# Designing a minibinder for Roseburia hominis ribonuclease 3

The target is the RNase III domain of ribonuclease 3 from Roseburia hominis: IKFIQDQIGYTFKNQELLVQAFTRRSYSMENGGQDNEVLEFIGDKALDFVVVKQLSEEFGHYSKKYQNWEKWGKTEETGTFISDLDEGELTEIKKQLVQKNTLADAIDNLGIAYYLIMGKGDVEKNIQDSLSVKEDLFEAILGAIALDSN

Starting minibinder: DDDDDDDDVDSLSIILRVFFRDNAPNRKSLAKKAIKLLKKYSSSSISSRIARVGIRILKRILASNNPKIDIDDIVLLRIIFSYFKRKVKKEEEE

Modelled complex:
């Protein structure tokens, strides 16, 4: 647990969430308990939000509505959002950042895939080497972080 | 211990291992190195836009004296560094 937290840069308040993020359904089907499938779902949405928020900050700005009193104590009003990129361009950037290969490589760079808690069939197949499994793990960790940090 | 492009892959690997540690002693130096690498390998419109996002975050970290990086920044920088490590490795292959 300490190694994994050091690698990901987040210290869990509820360490059971970290263990759950590493628990595949193949294990929970054999042994009971919770697995990481719902955490993957949560993490997928959390990752998308983090990415699109940063895209909006880099490639967007707000129009300004001014009352001429801002310099004398009145508050500047924020207007409508103006994007430098259209929806298709933003979608393409998000796809490149969150694609399976990129997320799987992030897991490899962390060196944590072999800590997966897997059922016998998955262990036999060395399923931790699968790109989709590594992608799921990245998302499950984010899902766990999202729940723990709120 | 190798050519320029191999050194860049090694540099990104080191950054991925060290940059995100609390109290990393060379964090500002690593951030400057990362910015340089992102600019060097941002040859397409997509890679340039990804680099801009990463550089924005790295510049925020450079301006801060906070020893702890926000978790959202950690997540996104890891993804961005992984993306560019793949690009560097691919360009290295010719």
């Amino acid at each position: 647990i300490k190694f994994i937290q050091d690698q990901i840069g987040y210290t869990f308040k509820n360490q059971e969430l970290l263990v759950q993020a590493f628990t595949r359904r193949s294990y929970s089907m054999e042994n009971g308990g919770q697995d990481n499938e719902v955490l993957e779902f949560i993490g997928d949405k959390a990752l998308d939000f983090v990415v699109v928020k940063q895209l909006s900050e880099e490639f967007g700005h707000y129009s300004k509505k001014y009352q001429n009193w801002e310099k004398w104590g009145k508050t500047e009003e924020t207007g409508t959002f103006i994007s430098d990129l259209d929806e298709g361009e933003l979608t393409e950037i998000k796809k490149q950042l969150v694609q399976k290969n990129t997320l799987a490589d992030a897991i490899d760079n962390l060196g944590i895939a072999y800590y997966l808690i897997m059922g016998k069939g998955d262990v036999e197949k060395n399923i931790q080497d699968s790109l989709s499994v590594k992608e799921d793990l990245f998302e499950a960790i984010l899902g766990a972080i999202a729940l723990d940090s709120n | 211990d190798d050519d320029d492009d191999d050194d860049d892959v090694d540099s990104l690997s080191i950054i991925l291992r060290v940059f995100f540690r609390d109290n990393a002693p060379n964090r500002k130096s690593l951030a400057k190195k990362a910015i340089k690498l992102l600019k060097k390998y941002s040859s397409s419109s997509i890679s340039s836009r990804i680099a801009r996002v990463g550089i924005r975050i790295l510049k925020r970290i450079l301006a801060s004296n906070n020893p702890k990086i926000d978790i959202d920044d950690i997540v996104l920088l890891r993804i961005i560094f992984s993306y560019f490590k793949r690009k560097v490795k691919k360009e290295e292959e010719e």

All structures and binding effects here are computed rather than measured, so read each as a prediction.

1. Relative to the starting design, our baseline, would R52F with V53N be expected to raise or lower binding? Lower it sharply, so the baseline stays. Binder Arg52 forms a salt bridge with target Glu58, and both it and Val53 rest against target Glu58 and Phe59. Phe52 keeps only the Phe59 contact, while Asn53 hardly reaches the target. Losing a charge pair and nonpolar packing together probably explains the drop.

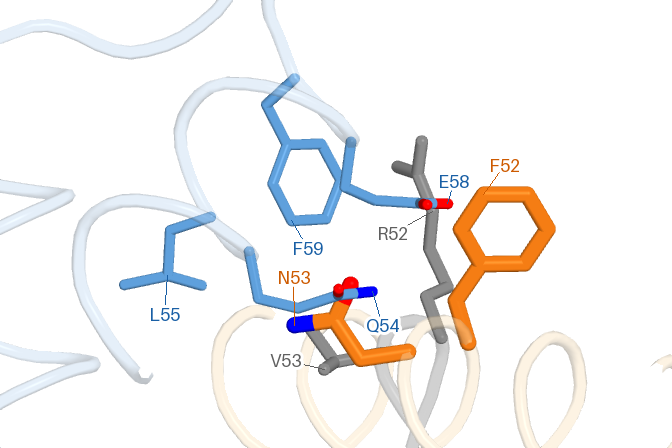
V53N and R52F beside target Gln54, Leu55, Glu58 and Phe59, with old side chains gray, new ones orange and target residues blue. Throughout, dashed lines are the polar contacts of just the one model drawn; a bond that most other predictions lack is treated as absent in the text.

2. What happens to binding with R49V and R78F? It is predicted to weaken, and neither replacement is kept. Binder Val49 still meets target Phe59, Leu85 and Ile93 but lacks arginine's salt bridge to Glu89. Binder Phe78 lies against target Ile8 and Leu110, giving up a hydrogen bond to the Gln7 backbone. Nonpolar contact alone seems a poor substitute for these arginines' polar interactions.

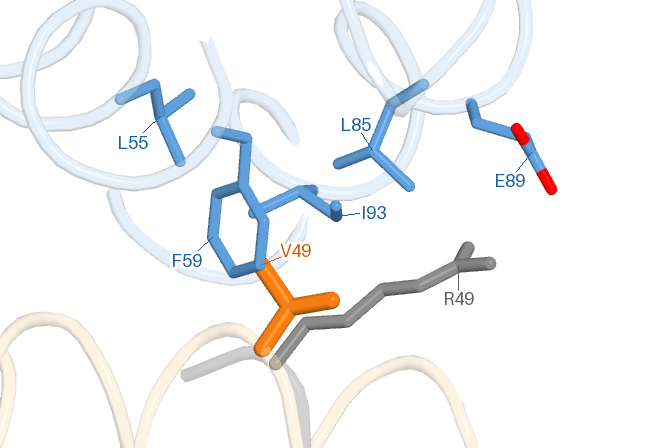
R49V beside target Phe59, Leu85, Glu89 and Ile93.

3. Is the combination of L16V, I50S, I79R and I80M neutral for binding? No, it is predicted to be highly detrimental and is dropped. The variant has no reliable placement on the target. In the baseline, binder Ile79 sits among target Leu47, Leu97, Leu103 and Phe138, and binder Ile50 also meets Leu97. Charged arginine and small, polar serine probably suit this oily patch badly.

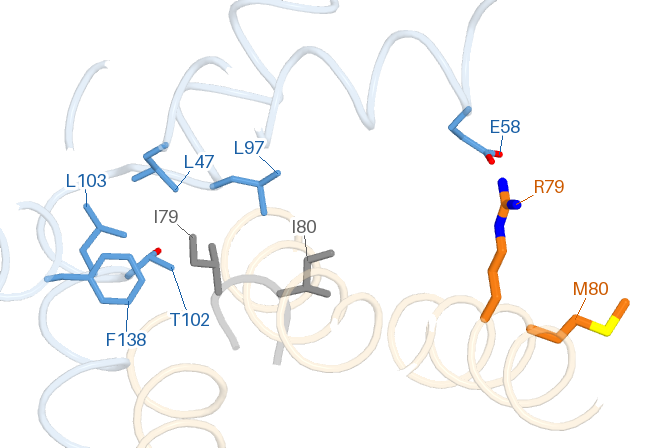
I79R and I80M overlaid on the baseline pose, near target Leu47, Leu97, Leu103 and Phe138.

4. Which word fits binding after R52M, R60Y, I79R and R86K: stronger or weaker? Much weaker, by prediction, so the baseline holds. No dependable complex emerges, leaving only the old contacts as clues. Methionine cannot reproduce binder Arg52's salt bridge to target Glu58, and Arg79 again brings charge to a hydrophobic site. Lysine could in principle preserve binder Arg86's pairing with target Asp105, but its effect cannot be separated here.

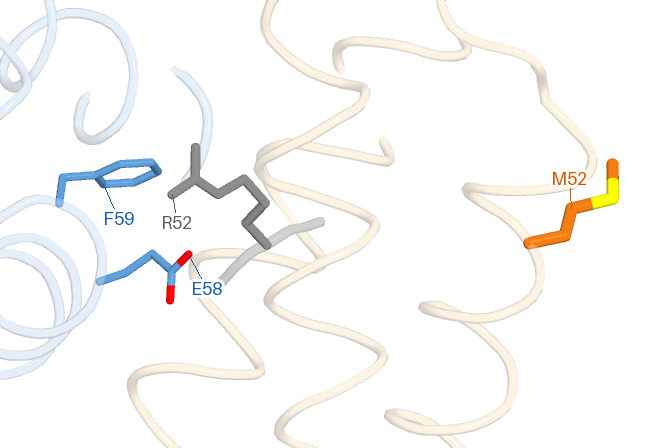
R52M overlaid on the baseline pose, near target Glu58 and Phe59.

5. Are L76N, R78L, I80Y and Y83L likely to hurt the interaction? Yes, the predicted harm is large, and they are discarded. How this variant would sit is uncertain. Leucine cannot supply binder Arg78's hydrogen bond to the target Gln7 backbone. Asparagine, replacing binder Leu76 beside target Gln54, is a poor helix former and may unsettle helix 4.

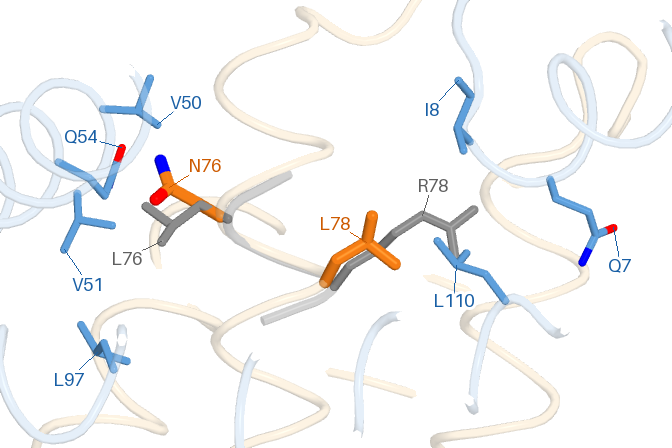
L76N and R78L with target Gln7, Ile8, Gln54 and Leu110.

6. Compared with the baseline, should L16I, R52K, I57P and I71V raise or lower binding? They are expected to lower it greatly and are not adopted. Modelling yields no trustworthy arrangement. Binder Ile57 normally leans on target Gln54 from helix 3, and proline tends to break helices. It is a plausible culprit among otherwise conservative replacements, though this round does not isolate it.

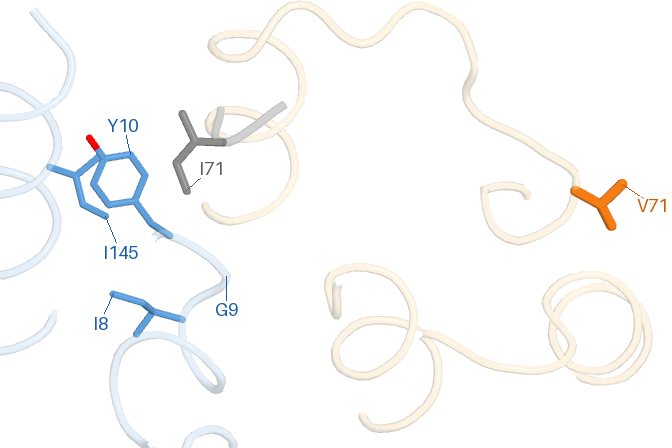
I71V overlaid on the baseline pose, near target Ile8, Gly9, Tyr10 and Ile145.

7. What happens if we go with I46L, R60L, I74E and S82Q? Predicted binding gets far weaker, and the baseline remains. Beforehand, binder Ile46 contacts target Glu92 and Gln96, binder Ile74 lies against target Gly9, and binder Ser82 hydrogen-bonds to target Asn109. Putting a charge in place of Ile74 may be costly, but without a credible bound structure the cause stays open.

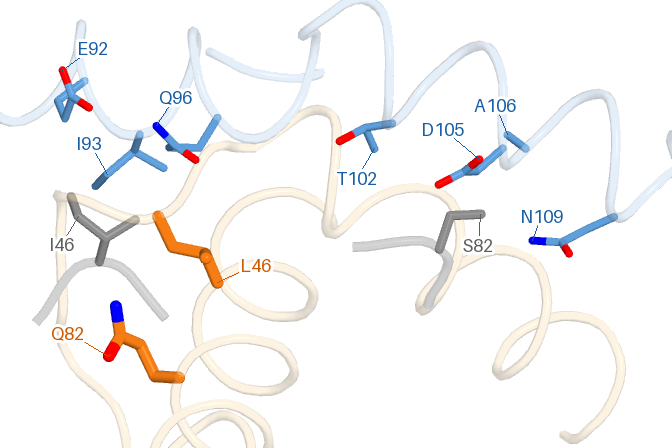
I46L and S82Q overlaid on the baseline pose, near target Glu92, Gln96, Ala106 and Asn109.

8. Do L16K, R60H, I79G and I80P amount to a neutral change? No, computed binding suffers badly, and the set is rejected. The variant cannot be positioned with confidence. Glycine removes the side chain that binder Ile79 sets into the target's hydrophobic patch, and glycine followed by proline probably disrupts helix 4 as well.

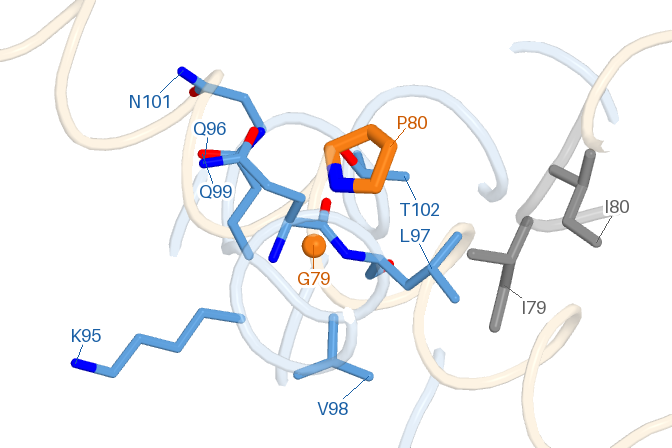
I79G and I80P overlaid on the baseline pose, near target Gln96, Leu97, Val98 and Thr102.

9. Is the variant with L76A and S82E a stronger or weaker binder? Neither; it is predicted to be about equal, so the baseline is unchanged. Binder Ala76 touches target Gln54 as leucine does, and binder Asp73 gains a hydrogen bond to that glutamine. Binder Glu82 preserves serine's hydrogen bond to target Asn109 but brings negative charge close to target Asp105. Gains and costs may cancel.

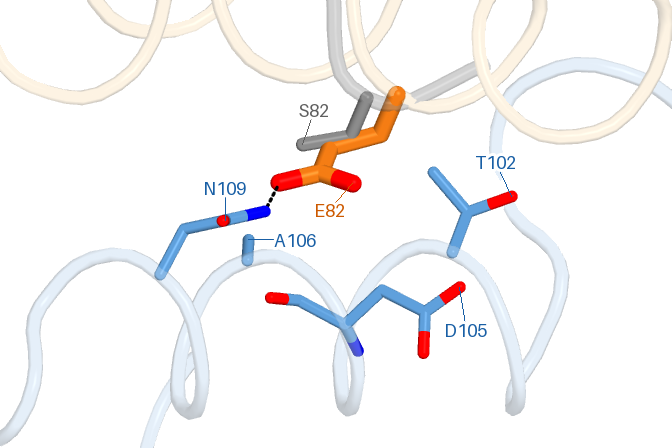
S82E beside target Thr102, Asp105, Ala106 and Asn109.

10. Would S82T with E94Q be likely to hurt binding? No, the pair is predicted to help, and this variant becomes the baseline. Binder Thr82 gives up the hydrogen bond to target Asn109 but now nestles against Thr102 and Asp105 as well as Ala106. Binder Arg78 adds a hydrogen bond to the target Ile8 backbone. Binder position 94, in a loop, makes no lasting target contact either way, so threonine's extra methyl group is a plausible explanation, although neither replacement is tested alone.

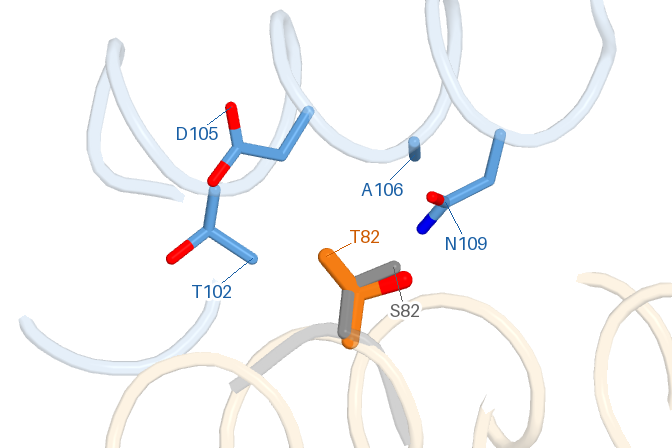
S82T beside target Thr102, Asp105, Ala106 and Asn109.

11. Against this new baseline, would F20A, V75T, L76A and I79L be expected to raise or lower binding? Raise it, most likely, and all four are carried forward. Binder Leu79 retains contact with target Leu47, Leu97 and Phe138, though not Leu103, and binder Ala76 still meets target Gln54. Binder Thr75 only grazes target Leu142, where valine fits closely, and binder position 20 stays peripheral. Elsewhere, binder Arg60 gains a salt bridge to target Glu57, Asp73 a hydrogen bond to target Gln54, and Ile46 a contact with target Ile93. Smaller side chains may let the helices settle better, but no single replacement can take the credit.

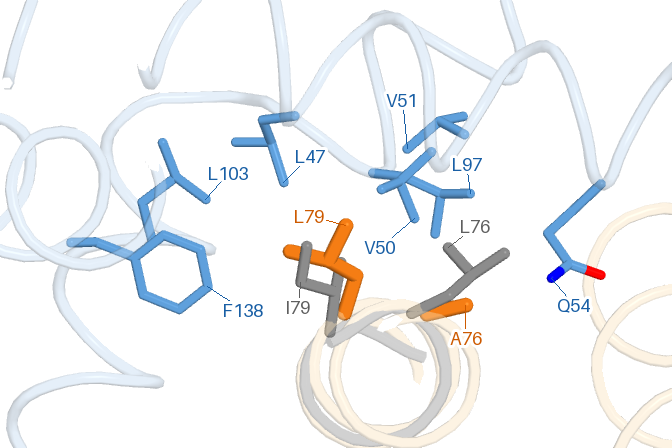
I79L and L76A with target Leu47, Gln54, Leu97, Leu103 and Phe138.

12. What becomes of binding with S13K, I50S, I71V and L79N? It falls steeply in the prediction, so the round 11 baseline stands. No convincing complex is found. In the baseline, binder Ile50 covers target Ile93 and Leu97, while binder Leu79 covers target Leu47, Leu97 and Phe138. Making both polar probably undermines the hydrophobic center of the interface, echoing round 3.

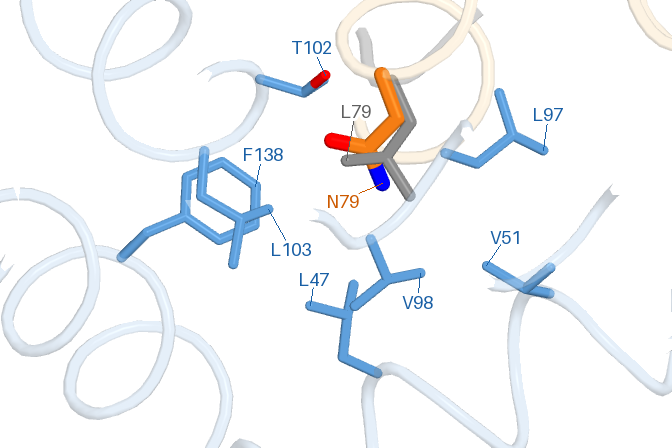
L79N overlaid on the baseline pose, near target Leu47, Leu97, Leu103 and Phe138.

13. Are R17A, I46L, V53E and R60Y together neutral for binding? No, they are predicted to be very damaging and are set aside. The new contacts cannot be trusted, but the old ones suggest reasons. Binder Val53 adjoins target Glu58 and Phe59, where a glutamate would face a like charge. The binder also loses the side chains behind Arg60's salt bridge to target Glu57 and Arg17's hydrogen bond to the target Asn109 backbone.

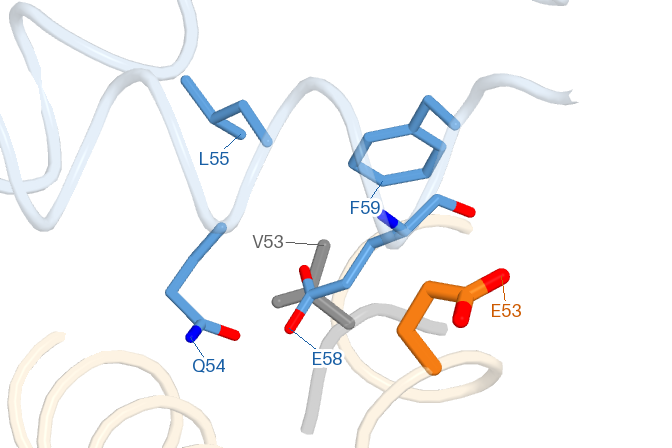
V53E with target Gln54, Leu55, Glu58 and Phe59.

14. Stronger or weaker: which describes binding with A20L, R49V, I57T and I74W? Far weaker, as modelled, and none is kept. Binder Thr57 trades packing for a hydrogen bond to target Gln54, and binder Trp74 engages target Ile8 and Phe138, whereas isoleucine scarcely reaches the surface. However, binder Val49 forfeits the salt bridge to target Glu89, and binder Leu20 finds no stable partner. Binder Val53, Ile71 and Leu79 also lose contact with target Phe59, Tyr10 and Leu97, respectively. These losses apparently outweigh the gains.

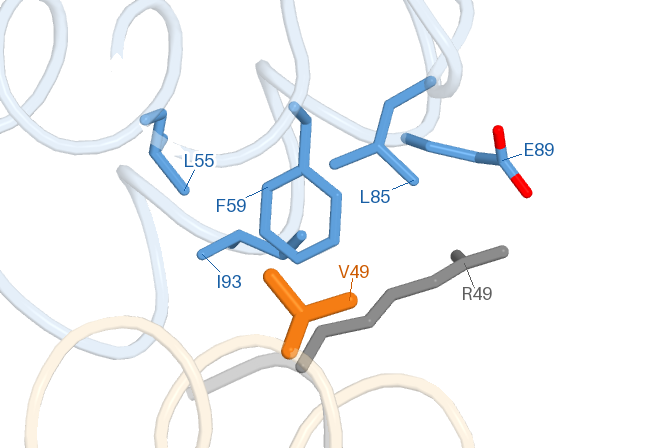
R49V beside target Phe59, Leu85, Glu89 and Ile93.

15. Is the interaction likely to suffer from I71V, L77A, L79V and K85F? No, it is predicted to stay about the same, and the baseline is retained. Binder Val71 keeps isoleucine's contacts with target Tyr10 and Ile145, and binder Val79 holds target Leu97 and Phe138 while losing Leu47. Binder position 77 has no consistent target contact before or after, and Phe85 lacks lysine's hydrogen bond to target Asn109. New contacts, including a hydrogen bond from binder Arg21 to target Gln7, may offset the losses.

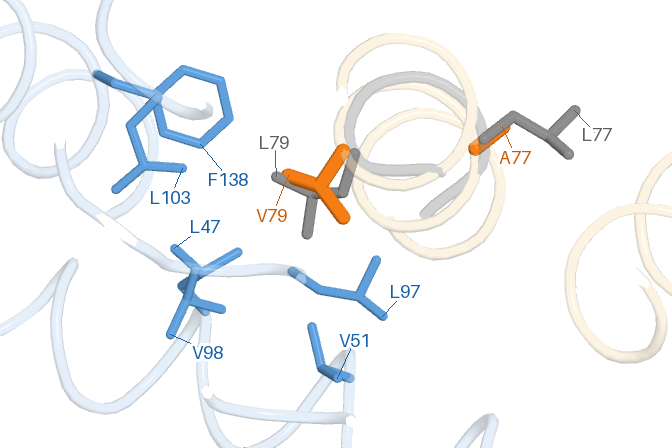
L79V and L77A with target Leu47, Leu97, Leu103 and Phe138.

The best design overall comes from round 11. It carries F20A, V75T, L76A, I79L, S82T and E94Q, has a confidently modelled interface, and is predicted to bind far better than the start.

Final minibinder: DDDDDDDDVDSLSIILRVFARDNAPNRKSLAKKAIKLLKKYSSSSISSRIARVGIRILKRILASNNPKIDIDDITALRLIFTYFKRKVKKEEEQ

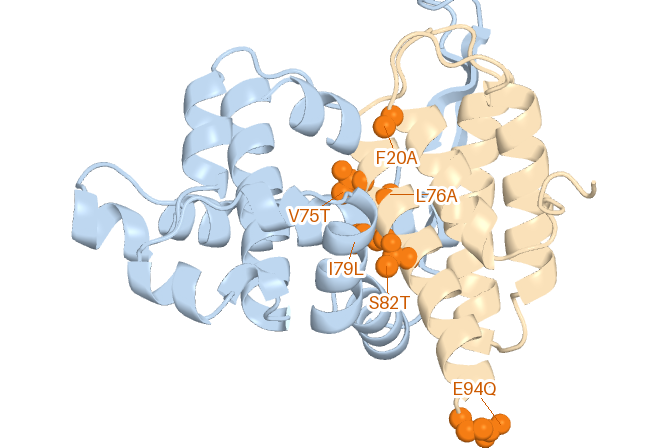
The whole final complex, with the target pale blue, the binder pale orange and side chains that differ from the start as orange spheres.

For this target, the predictions favor a hydrophobic center ringed by polar partners, presented mainly by binder helices 3 and 4. Binder position 79 suits an aliphatic side chain (leucine, isoleucine or valine) against target Leu97 and Phe138, supported by nonpolar binder Ile50 and Val53. Around them, the favored design pairs binder Arg49, Arg52, Arg60 and Arg86 with target Glu89, Glu58, Glu57 and Asp105, respectively, while binder Arg78 hydrogen-bonds to the target backbone. On the binder, threonine fits at 82, alanine suffices at 76, and isoleucine or valine serves at 71.

The predictions disfavor polar or charged residues at binder positions 50, 53 and 79, removal of the arginines' polar contacts, and proline or glycine within the contacting helices. Because every round combines replacements, each of these preferences remains an inference.